# Designing a minibinder against a Hyphomonas CopG-like protein

A tryptophan on one of the target's helices offered a broad aromatic surface, with serines, amides and charged side chains around it. The target was a CopG-like ribbon-helix-helix domain-containing protein from Hyphomonas, and the binder had 72 residues in three helices.

Target sequence: MLETSMSGTRITVTLPDDVYDALVEEAELERRKLSDLVRDAVTQMLAGERWQNIGQIAEDAIRKGATNDEALAKVRAKFPQAKTSPASIAWYRSNLRNQDSKVLTDAQARRVSEAD

Starting binder: SSEEELLQALYRQAPDRMANFVDNSSLTEEQKAILFDPLGKVLARAMKEKEDPEKLFERMLSIAKEFVAANQ

Co-folded model of the target and the binder:
């Protein structure tokens, strides 16, 4: 086994303190080394971004008639550590409704969900 | 893919990028709802008028940063 399987280019960056603190907090939540988190974040950025996936999950649920609570729950089921807020879910719904009036309001979705 | 496809992809990213910024802020849920109202109007108008997506996001971010600063 050659050590070249672990090779790569090293870089050094200086981070603002608030960015560093957020990275440390995220690493602790995910139980990962800080360097692994950073490498994965950069790799994800080049292939796509995790927050785009959060938006897609929320919007898909909303299009299928989910309430805001249900959409948020689906986001958190896929990304348990997401900081997605109820306000952000309402934001996604509002933007979808501007594009497609067939998308339900939260109140309409709640009435459908509670009808049994 | 066409320039139109890229433009639409960038418009779809703006809500996600803004939600990420807001959710990592110190704002309360009430403050987030207050902020998102004008941001939604800016986004809707930009889409109708086909405004440059990068200028759109920079304007939305400027609004959000000023709001956060005023509410700390």
């Amino acid at each position: 086994m050659l050590e070249t399987s672990m090779s790569g280019t090293r870089i050094t960056v200086t981070l603002p303190d608030d960015v560093y603190d957020a990275l440390v907090e995220e690493a602790e939540l995910e139980r990962r080394k800080l360097s692994d988190l950073v490498r994965d974040a950069v790799t994800q950025m080049l292939a796509g971004e995790r927050w785009q996936n959060i938006g897609q999950i929320a919007e898909d649920a909303i299009r299928k008639g989910a309430t805001n609570d249900e959409a948020l729950a689906k986001v958190r089921a896929k990304f348990p550590q997401a900081k997605t807020s109820p306000a952000s879910i309402a934001w996604y719904r509002s933007n979808l409704r501007n594009q497609d009036s067939k998308v339900l309001t939260d109140a309409q979705a709640r009435r459908v969900s509670e009808a049994d | 893919s066409s320039e139109e496809e890229l433009l639409q992809a960038l418009y779809r990213q703006a809500p996600d990028r803004m939600a990420n910024f807001v959710d990592n802020s110190s704002l309360t849920e009430e403050q987030k709802a207050i902020l998102f109202d004008p941001l939604g109007k800016v986004l809707a108008r930009a889409m109708k008028e086909k405004e440059d997506p990068e200028k759109l996001f920079e304007r939305m971010l400027s609004i959000a940063k000023e709001f956060v600063a005023a509410n700390q």

Initially, the binder's Pro15, Met18 and Ala19 (helix 1), Phe36 and Leu39 (helix 2) and Met60 (helix 3) surrounded that tryptophan, Trp91. All structures and changes in binding were computed, with nothing measured in the lab.

## Leu15 and Thr16

With leucine in place of Pro15 and threonine in place of Asp16, the modelled interface improved. Leu15 still contacted target Trp91 and Tyr92 and added Asn95. Thr16 rested against target Gly55, giving up a hydrogen bond to Tyr92 but removing a negative charge near Glu59. Leucine's greater reach and helix preference may have helped, though neither substitution was isolated. This variant became the current lead.

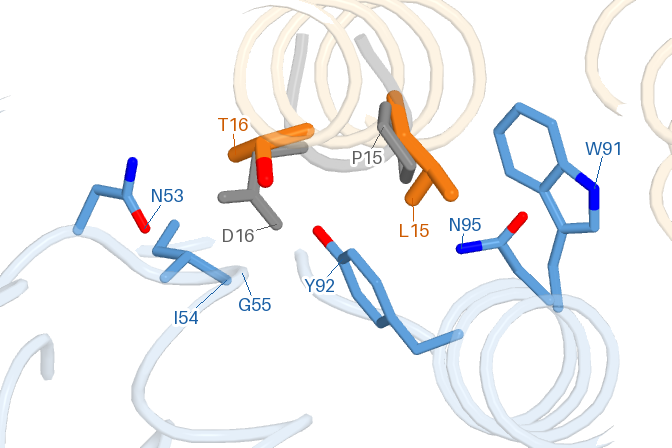
Leu15 and Thr16 near target Gly55, Trp91, Tyr92 and Asn95, with old side chains gray, new ones orange and target residues blue. Each close-up shows one of several predicted models, with close polar atoms joined by dashes; the text goes by what most predictions agree on, which may be fewer bonds.

## Ser23 and Ala40

Serine in place of Asp23 and alanine in place of Gly40 ranked far lower. No reliable pose emerged. Asp23, in helix 1, had hydrogen-bonded to target Ser85 and Ser88, which serine may have been too short to do. Alanine might also have crowded target Trp91.

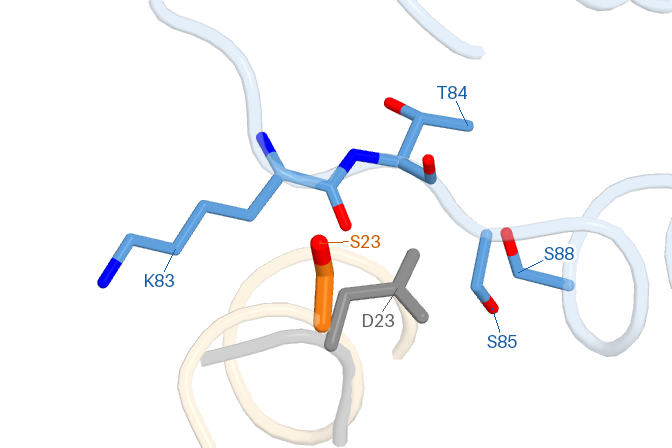
Ser23, overlaid on the earlier pose, near target Ser85 and Ser88.

## Val6 and Gln36

Valine in place of Leu6 and glutamine in place of Phe36 sent computed binding sharply down. Gln36 still met target Trp91 but lost Ala87 and Ser88, and the binder shifted. Position 6 had little contact either way, making the missing ring the likelier cause.

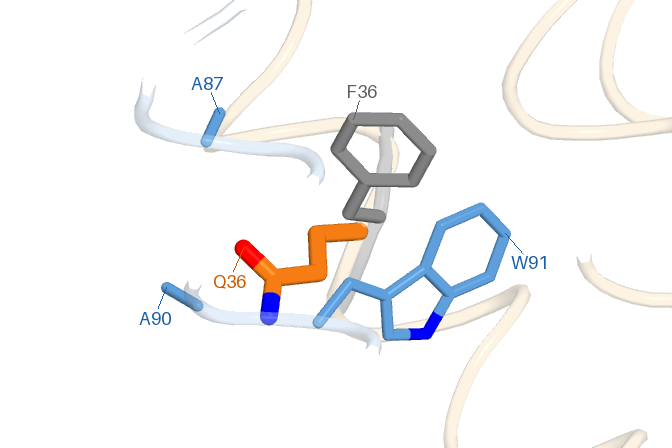
Gln36 beside target Ala87, Ala90 and Trp91.

## Lys12 and Gln15

With lysine in place of Arg12 and glutamine in place of Leu15, computed binding went up. Arg12 had only grazed target Glu59, whereas Lys12 formed a salt bridge with it and a hydrogen bond to Gln99, despite the nearby positive Arg63. Gln15 preserved leucine's packing and added hydrogen bonds to target Glu59 and Asn95. Both apparently suited this polar edge of the site, and the variant became the current lead.

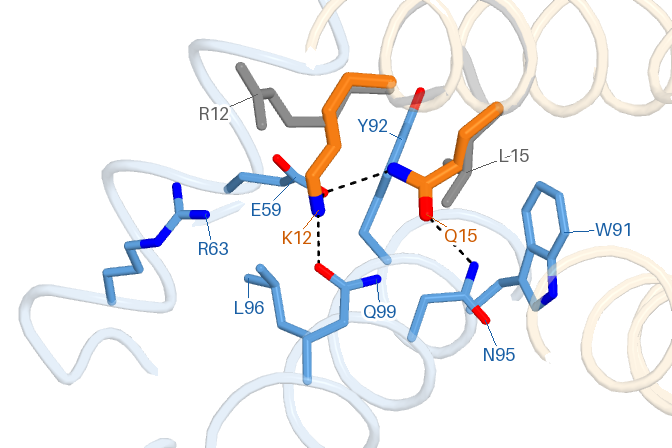
Lys12 and Gln15 among target Glu59, Arg63, Asn95 and Gln99.

## Arg12 and Val19

Arginine in place of Lys12 and valine in place of Ala19 were expected to hurt greatly. Arg12 kept the salt bridge to target Glu59 but lost the bond to Gln99. Val19 reached target Ser88, while binder Gln15, Asp23 and Lys32 lost contacts, perhaps because its branched side chain crowded the interface.

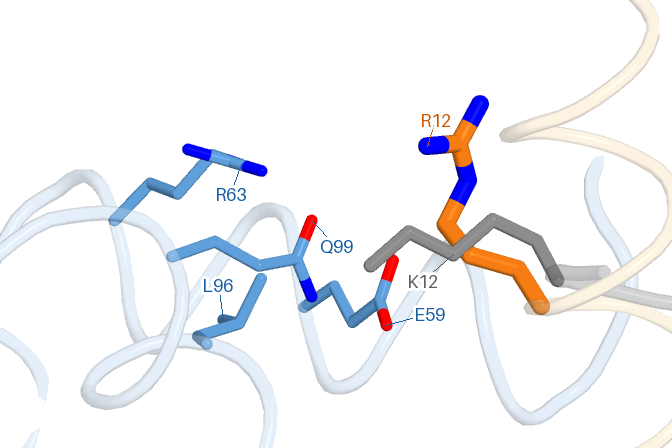
Arg12 near target Glu59, Arg63 and Gln99.

## Trp8 and Gly32

With tryptophan in place of Gln8 and glycine in place of Lys32, the modelled interface deteriorated severely. Trp8 found no stable partner, Gly32 lost lysine's contact with target Ala87, and the pose moved. Glycine may also have loosened helix 2.

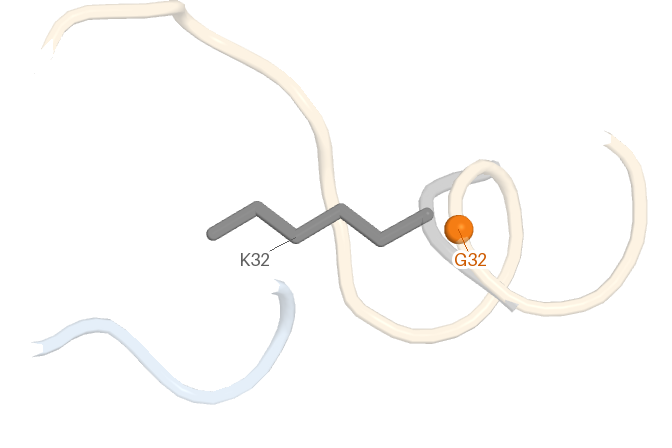
Gly32, with no target residue near enough to draw.

## Met17 and Asn47

Methionine in place of Arg17 and asparagine in place of Met47 left computed binding about level. Position 17 lost its salt bridge to target Glu25 and its contact with Leu29, while position 47 largely withdrew from target Gln99. Those contacts seemed dispensable, but the current lead stayed.

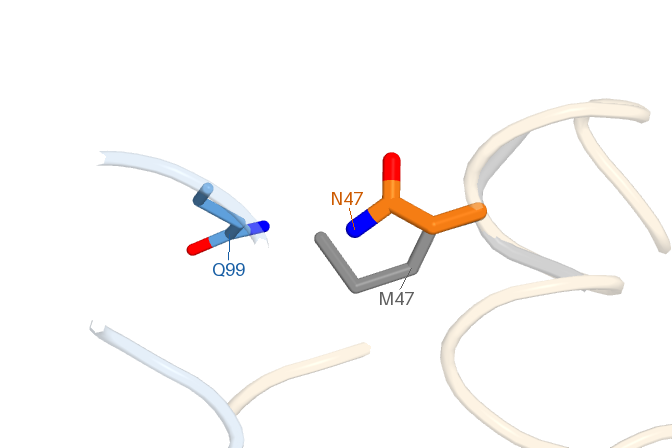
Asn47 near target Gln99.

## Ala17 and Lys29

Alanine in place of Arg17 and lysine in place of Glu29 ranked lower. Ala17 lost the bridge to target Glu25. In helix 2, Lys29 lost glutamate's contact with target Pro86 and its hydrogen bond to the Ala87 backbone. Since removing Arg17 had just been tolerated, the charge reversal looked more responsible.

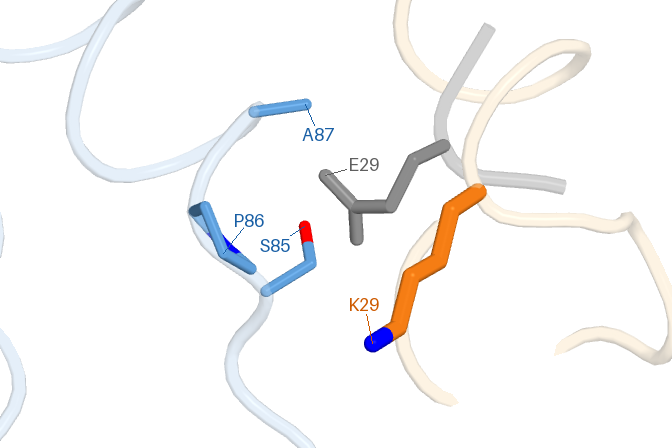
Lys29 near target Ser85, Pro86 and Ala87.

## Lys20 and Asn43

With lysine in place of Asn20 and asparagine in place of Leu43, computed binding went down steeply. Lys20 gained salt bridges to target Glu26 and Glu30, and Asn43 traded packing against target Asn95 for a hydrogen bond. However, the binder's Lys12 and Gln15 lost their respective bonds to target Gln99 and Glu59, which may have outweighed the gains.

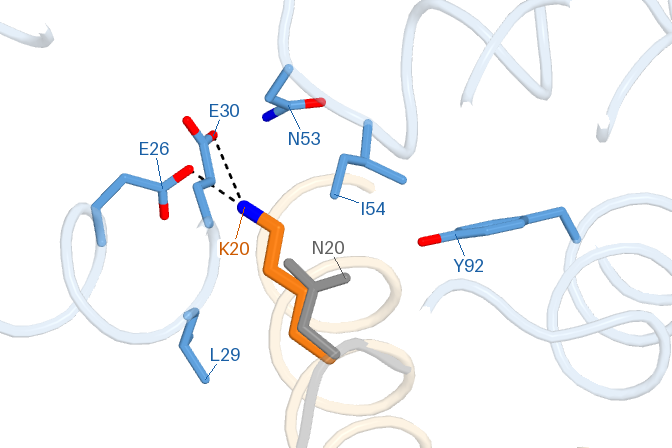
Lys20 among target Glu26, Leu29, Glu30 and Ile54.

## Trp21 and Trp36

Tryptophan in place of both Phe21 and Phe36 ranked much lower. Position 21 still only brushed target Leu29. Trp36 retained phenylalanine's contacts and added a bond to the backbone of target Ala87, but binder Asp23 and Glu29 lost packing against target Ser85 and Pro86. The larger ring possibly pushed them away.

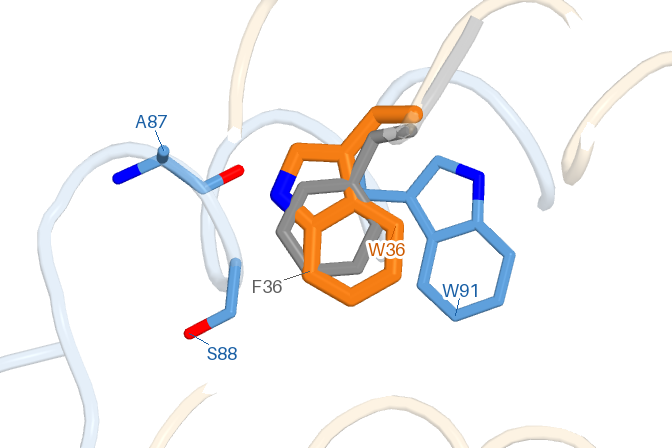
Trp36 beside target Ala87, Ser88 and Trp91.

## Ile15 and Phe17

Isoleucine in place of Gln15 and phenylalanine in place of Arg17 were expected to hurt. Ile15 kept the packing and gained a backbone bond to target Trp91, but its nonpolar side chain could not bond to Glu59 or Asn95. Phe17 left target Glu25 and Leu29 for Trp51.

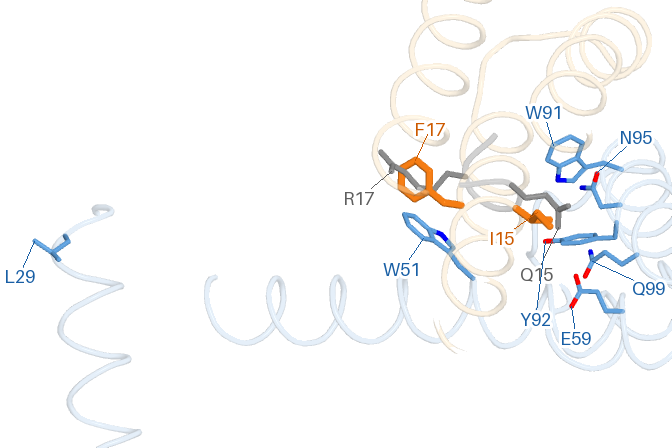
Ile15 and Phe17 with target Trp51, Glu59, Trp91 and Asn95.

## Ser29 and Tyr36

With serine in place of Glu29 and tyrosine in place of Phe36, the modelled interface deteriorated. Tyr36 added a hydrogen bond to target Ser88 but lost the backbone bond to Trp91. Ser29 scarcely reached target Ala87, again suggesting that glutamate's hold there mattered.

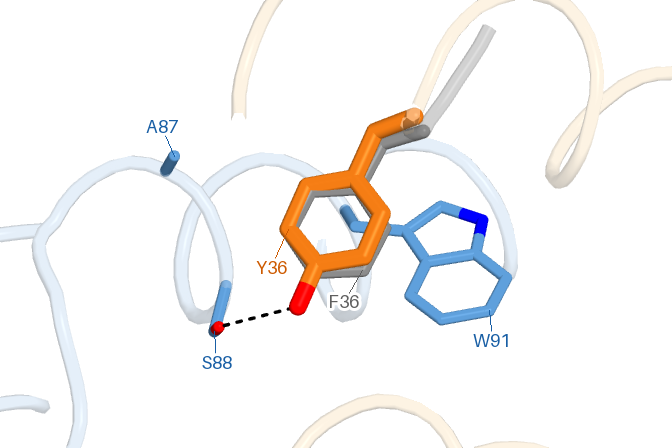
Tyr36 beside target Ala87, Ser88 and Trp91.

## Arg12 and Ile15

Arginine in place of Lys12 and isoleucine in place of Gln15 brought computed binding down. Arg12 remained near the target's positive Arg63 without the compensating bridge to Glu59. Ile15 packed as before but made no hydrogen bonds, so packing alone appeared insufficient at this edge.

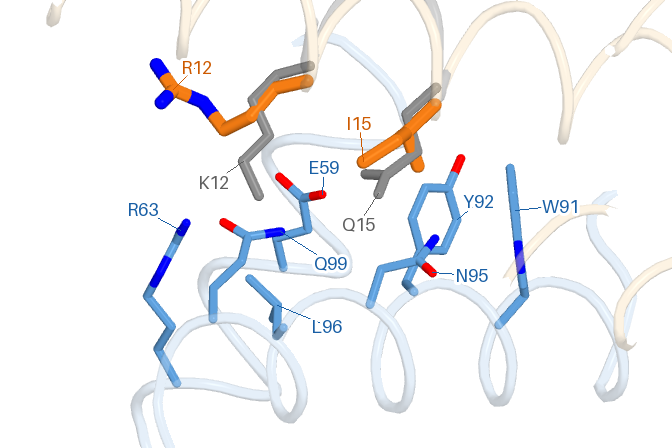
Arg12 and Ile15 among target Glu59, Arg63, Trp91 and Asn95.

## Arg15 and Ser24

The variant with arginine in place of Gln15 and serine in place of Asn24 ranked lower. In a shifted pose, Arg15 bridged to target Glu59 while binder Lys12 lost that bridge, suggesting competition. Ser24 gave up asparagine's contacts with target Leu29 and Arg31.

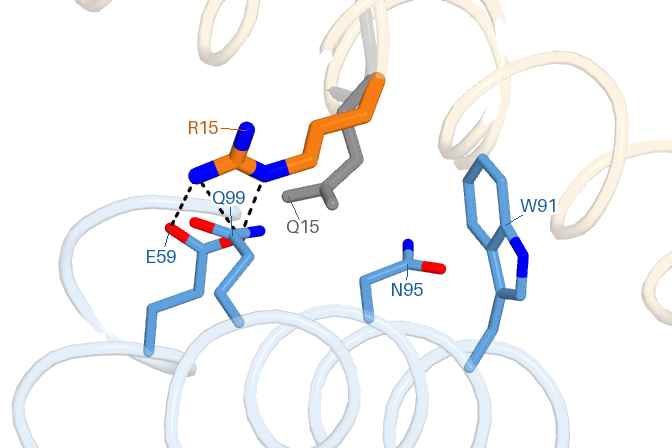
Arg15 near target Glu59, Trp91 and Asn95.

## Asp16 and Ala20

Aspartate in place of Thr16 and alanine in place of Asn20 made little difference to computed binding and were not kept. The binder moved, and both residues met target Trp51. Asp16 bonded to target Tyr92, perhaps offsetting hydrogen bonds lost by binder Lys12 and Gln15.

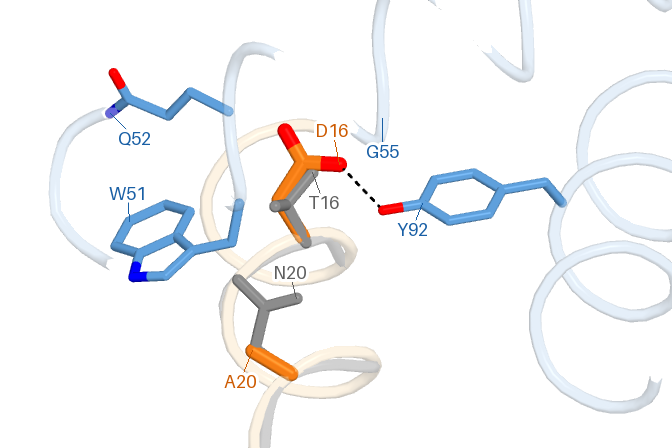
Asp16 and Ala20 near target Trp51 and Tyr92.

## Asn23 and Ile36

Asparagine in place of Asp23 and isoleucine in place of Phe36 were expected to hurt severely. The binder could not be placed reliably, so contacts offered no explanation. Losing the charge near the target's serines, the ring against its Trp91, or both could have been responsible.

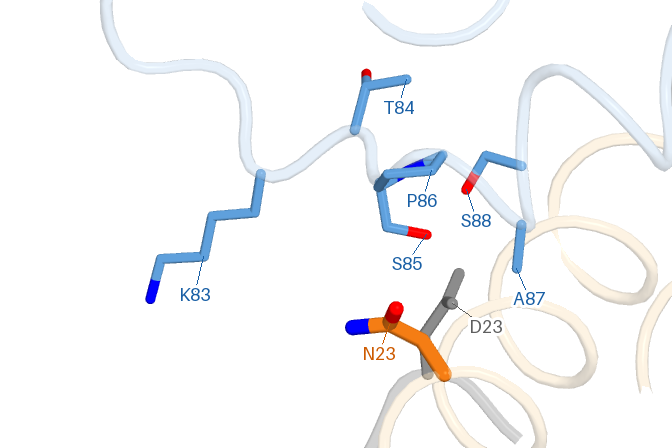
Asn23 with target Lys83, Thr84, Ser85 and Ser88.

## Asp16 and Gln58

Aspartate in place of Thr16 and glutamine in place of Glu58 ranked about even with the current lead, which was retained. Asp16 again bonded to target Tyr92 in a shifted pose, exchanging Gly55 for Trp51 and Gln52. Position 58, in helix 3, had no lasting contact either way. This tolerance of aspartate hinted that replacing Pro15 had mattered more in the first variant.

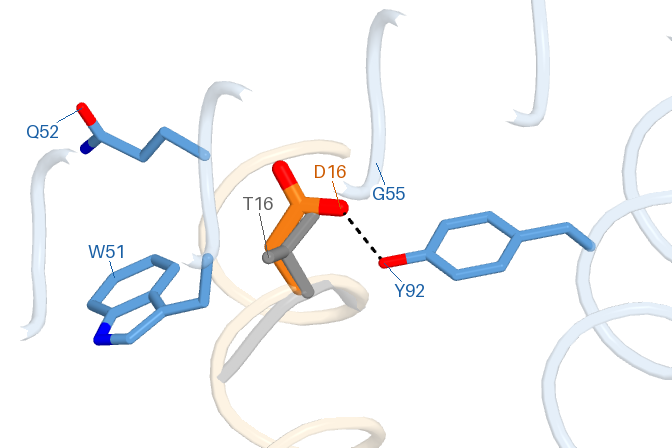
Asp16 near target Trp51, Gln52 and Tyr92.

## Arg15 and Ala56

With arginine in place of Gln15 and alanine in place of Leu56, the modelled interface deteriorated sharply. The pose shifted, and Arg15 again took over binder Lys12's bridge to target Glu59, this time near the target's positive Arg63. Position 56 made no steady target contact, though shrinking it may have weakened the binder's own packing.

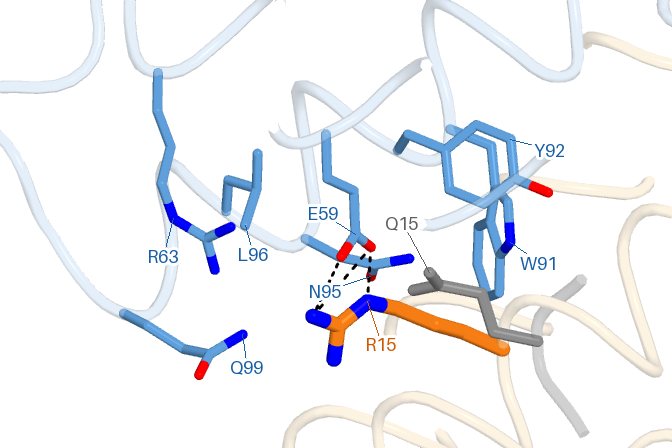
Arg15 among target Glu59, Arg63, Trp91 and Asn95.

## What the predictions favored

The best design carried lysine in place of Arg12, glutamine in place of Pro15 and threonine in place of Asp16. It ranked far higher than the start, with a confidently predicted interface.

Final binder: SSEEELLQALYKQAQTRMANFVDNSSLTEEQKAILFDPLGKVLARAMKEKEDPEKLFERMLSIAKEFVAANQ

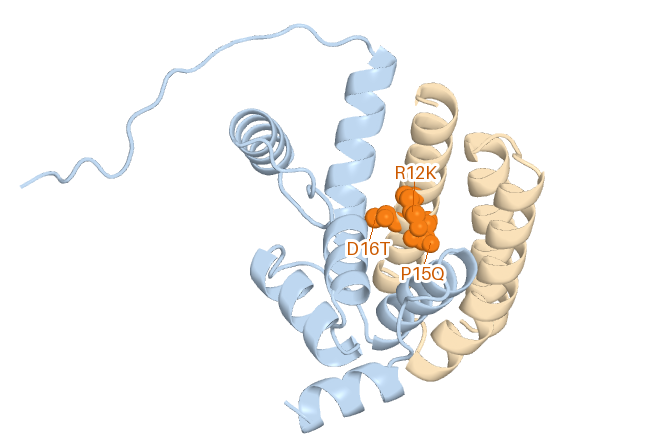
The final complex, with the target pale blue, the binder pale orange and its Lys12, Gln15 and Thr16 side chains as orange spheres.

The predictions favored a hydrophobic cradle for target Trp91, built from binder Met18, Ala19, Phe36 and Leu39, with Leu43 against target Asn95. On one flank, they favored lysine at binder position 12 and neutral, hydrogen-bonding glutamine at 15, together engaging target Glu59, Asn95 and Gln99. On the other, they favored the acidic Asp23 and Glu29 against the target's stretch from Lys83 to Ser88. Binder positions 16, 17 and 47 appeared more forgiving.

Because substitutions came in pairs, individual preferences remained inferences. Still, every variant that replaced binder Phe36, Asp23 or Glu29 ranked lower. The predictions also argued against arginine at 12 or 15, isoleucine at 15, extra bulk at 19, glycine at 32, and new salt bridges gained at the cost of existing hydrogen bonds.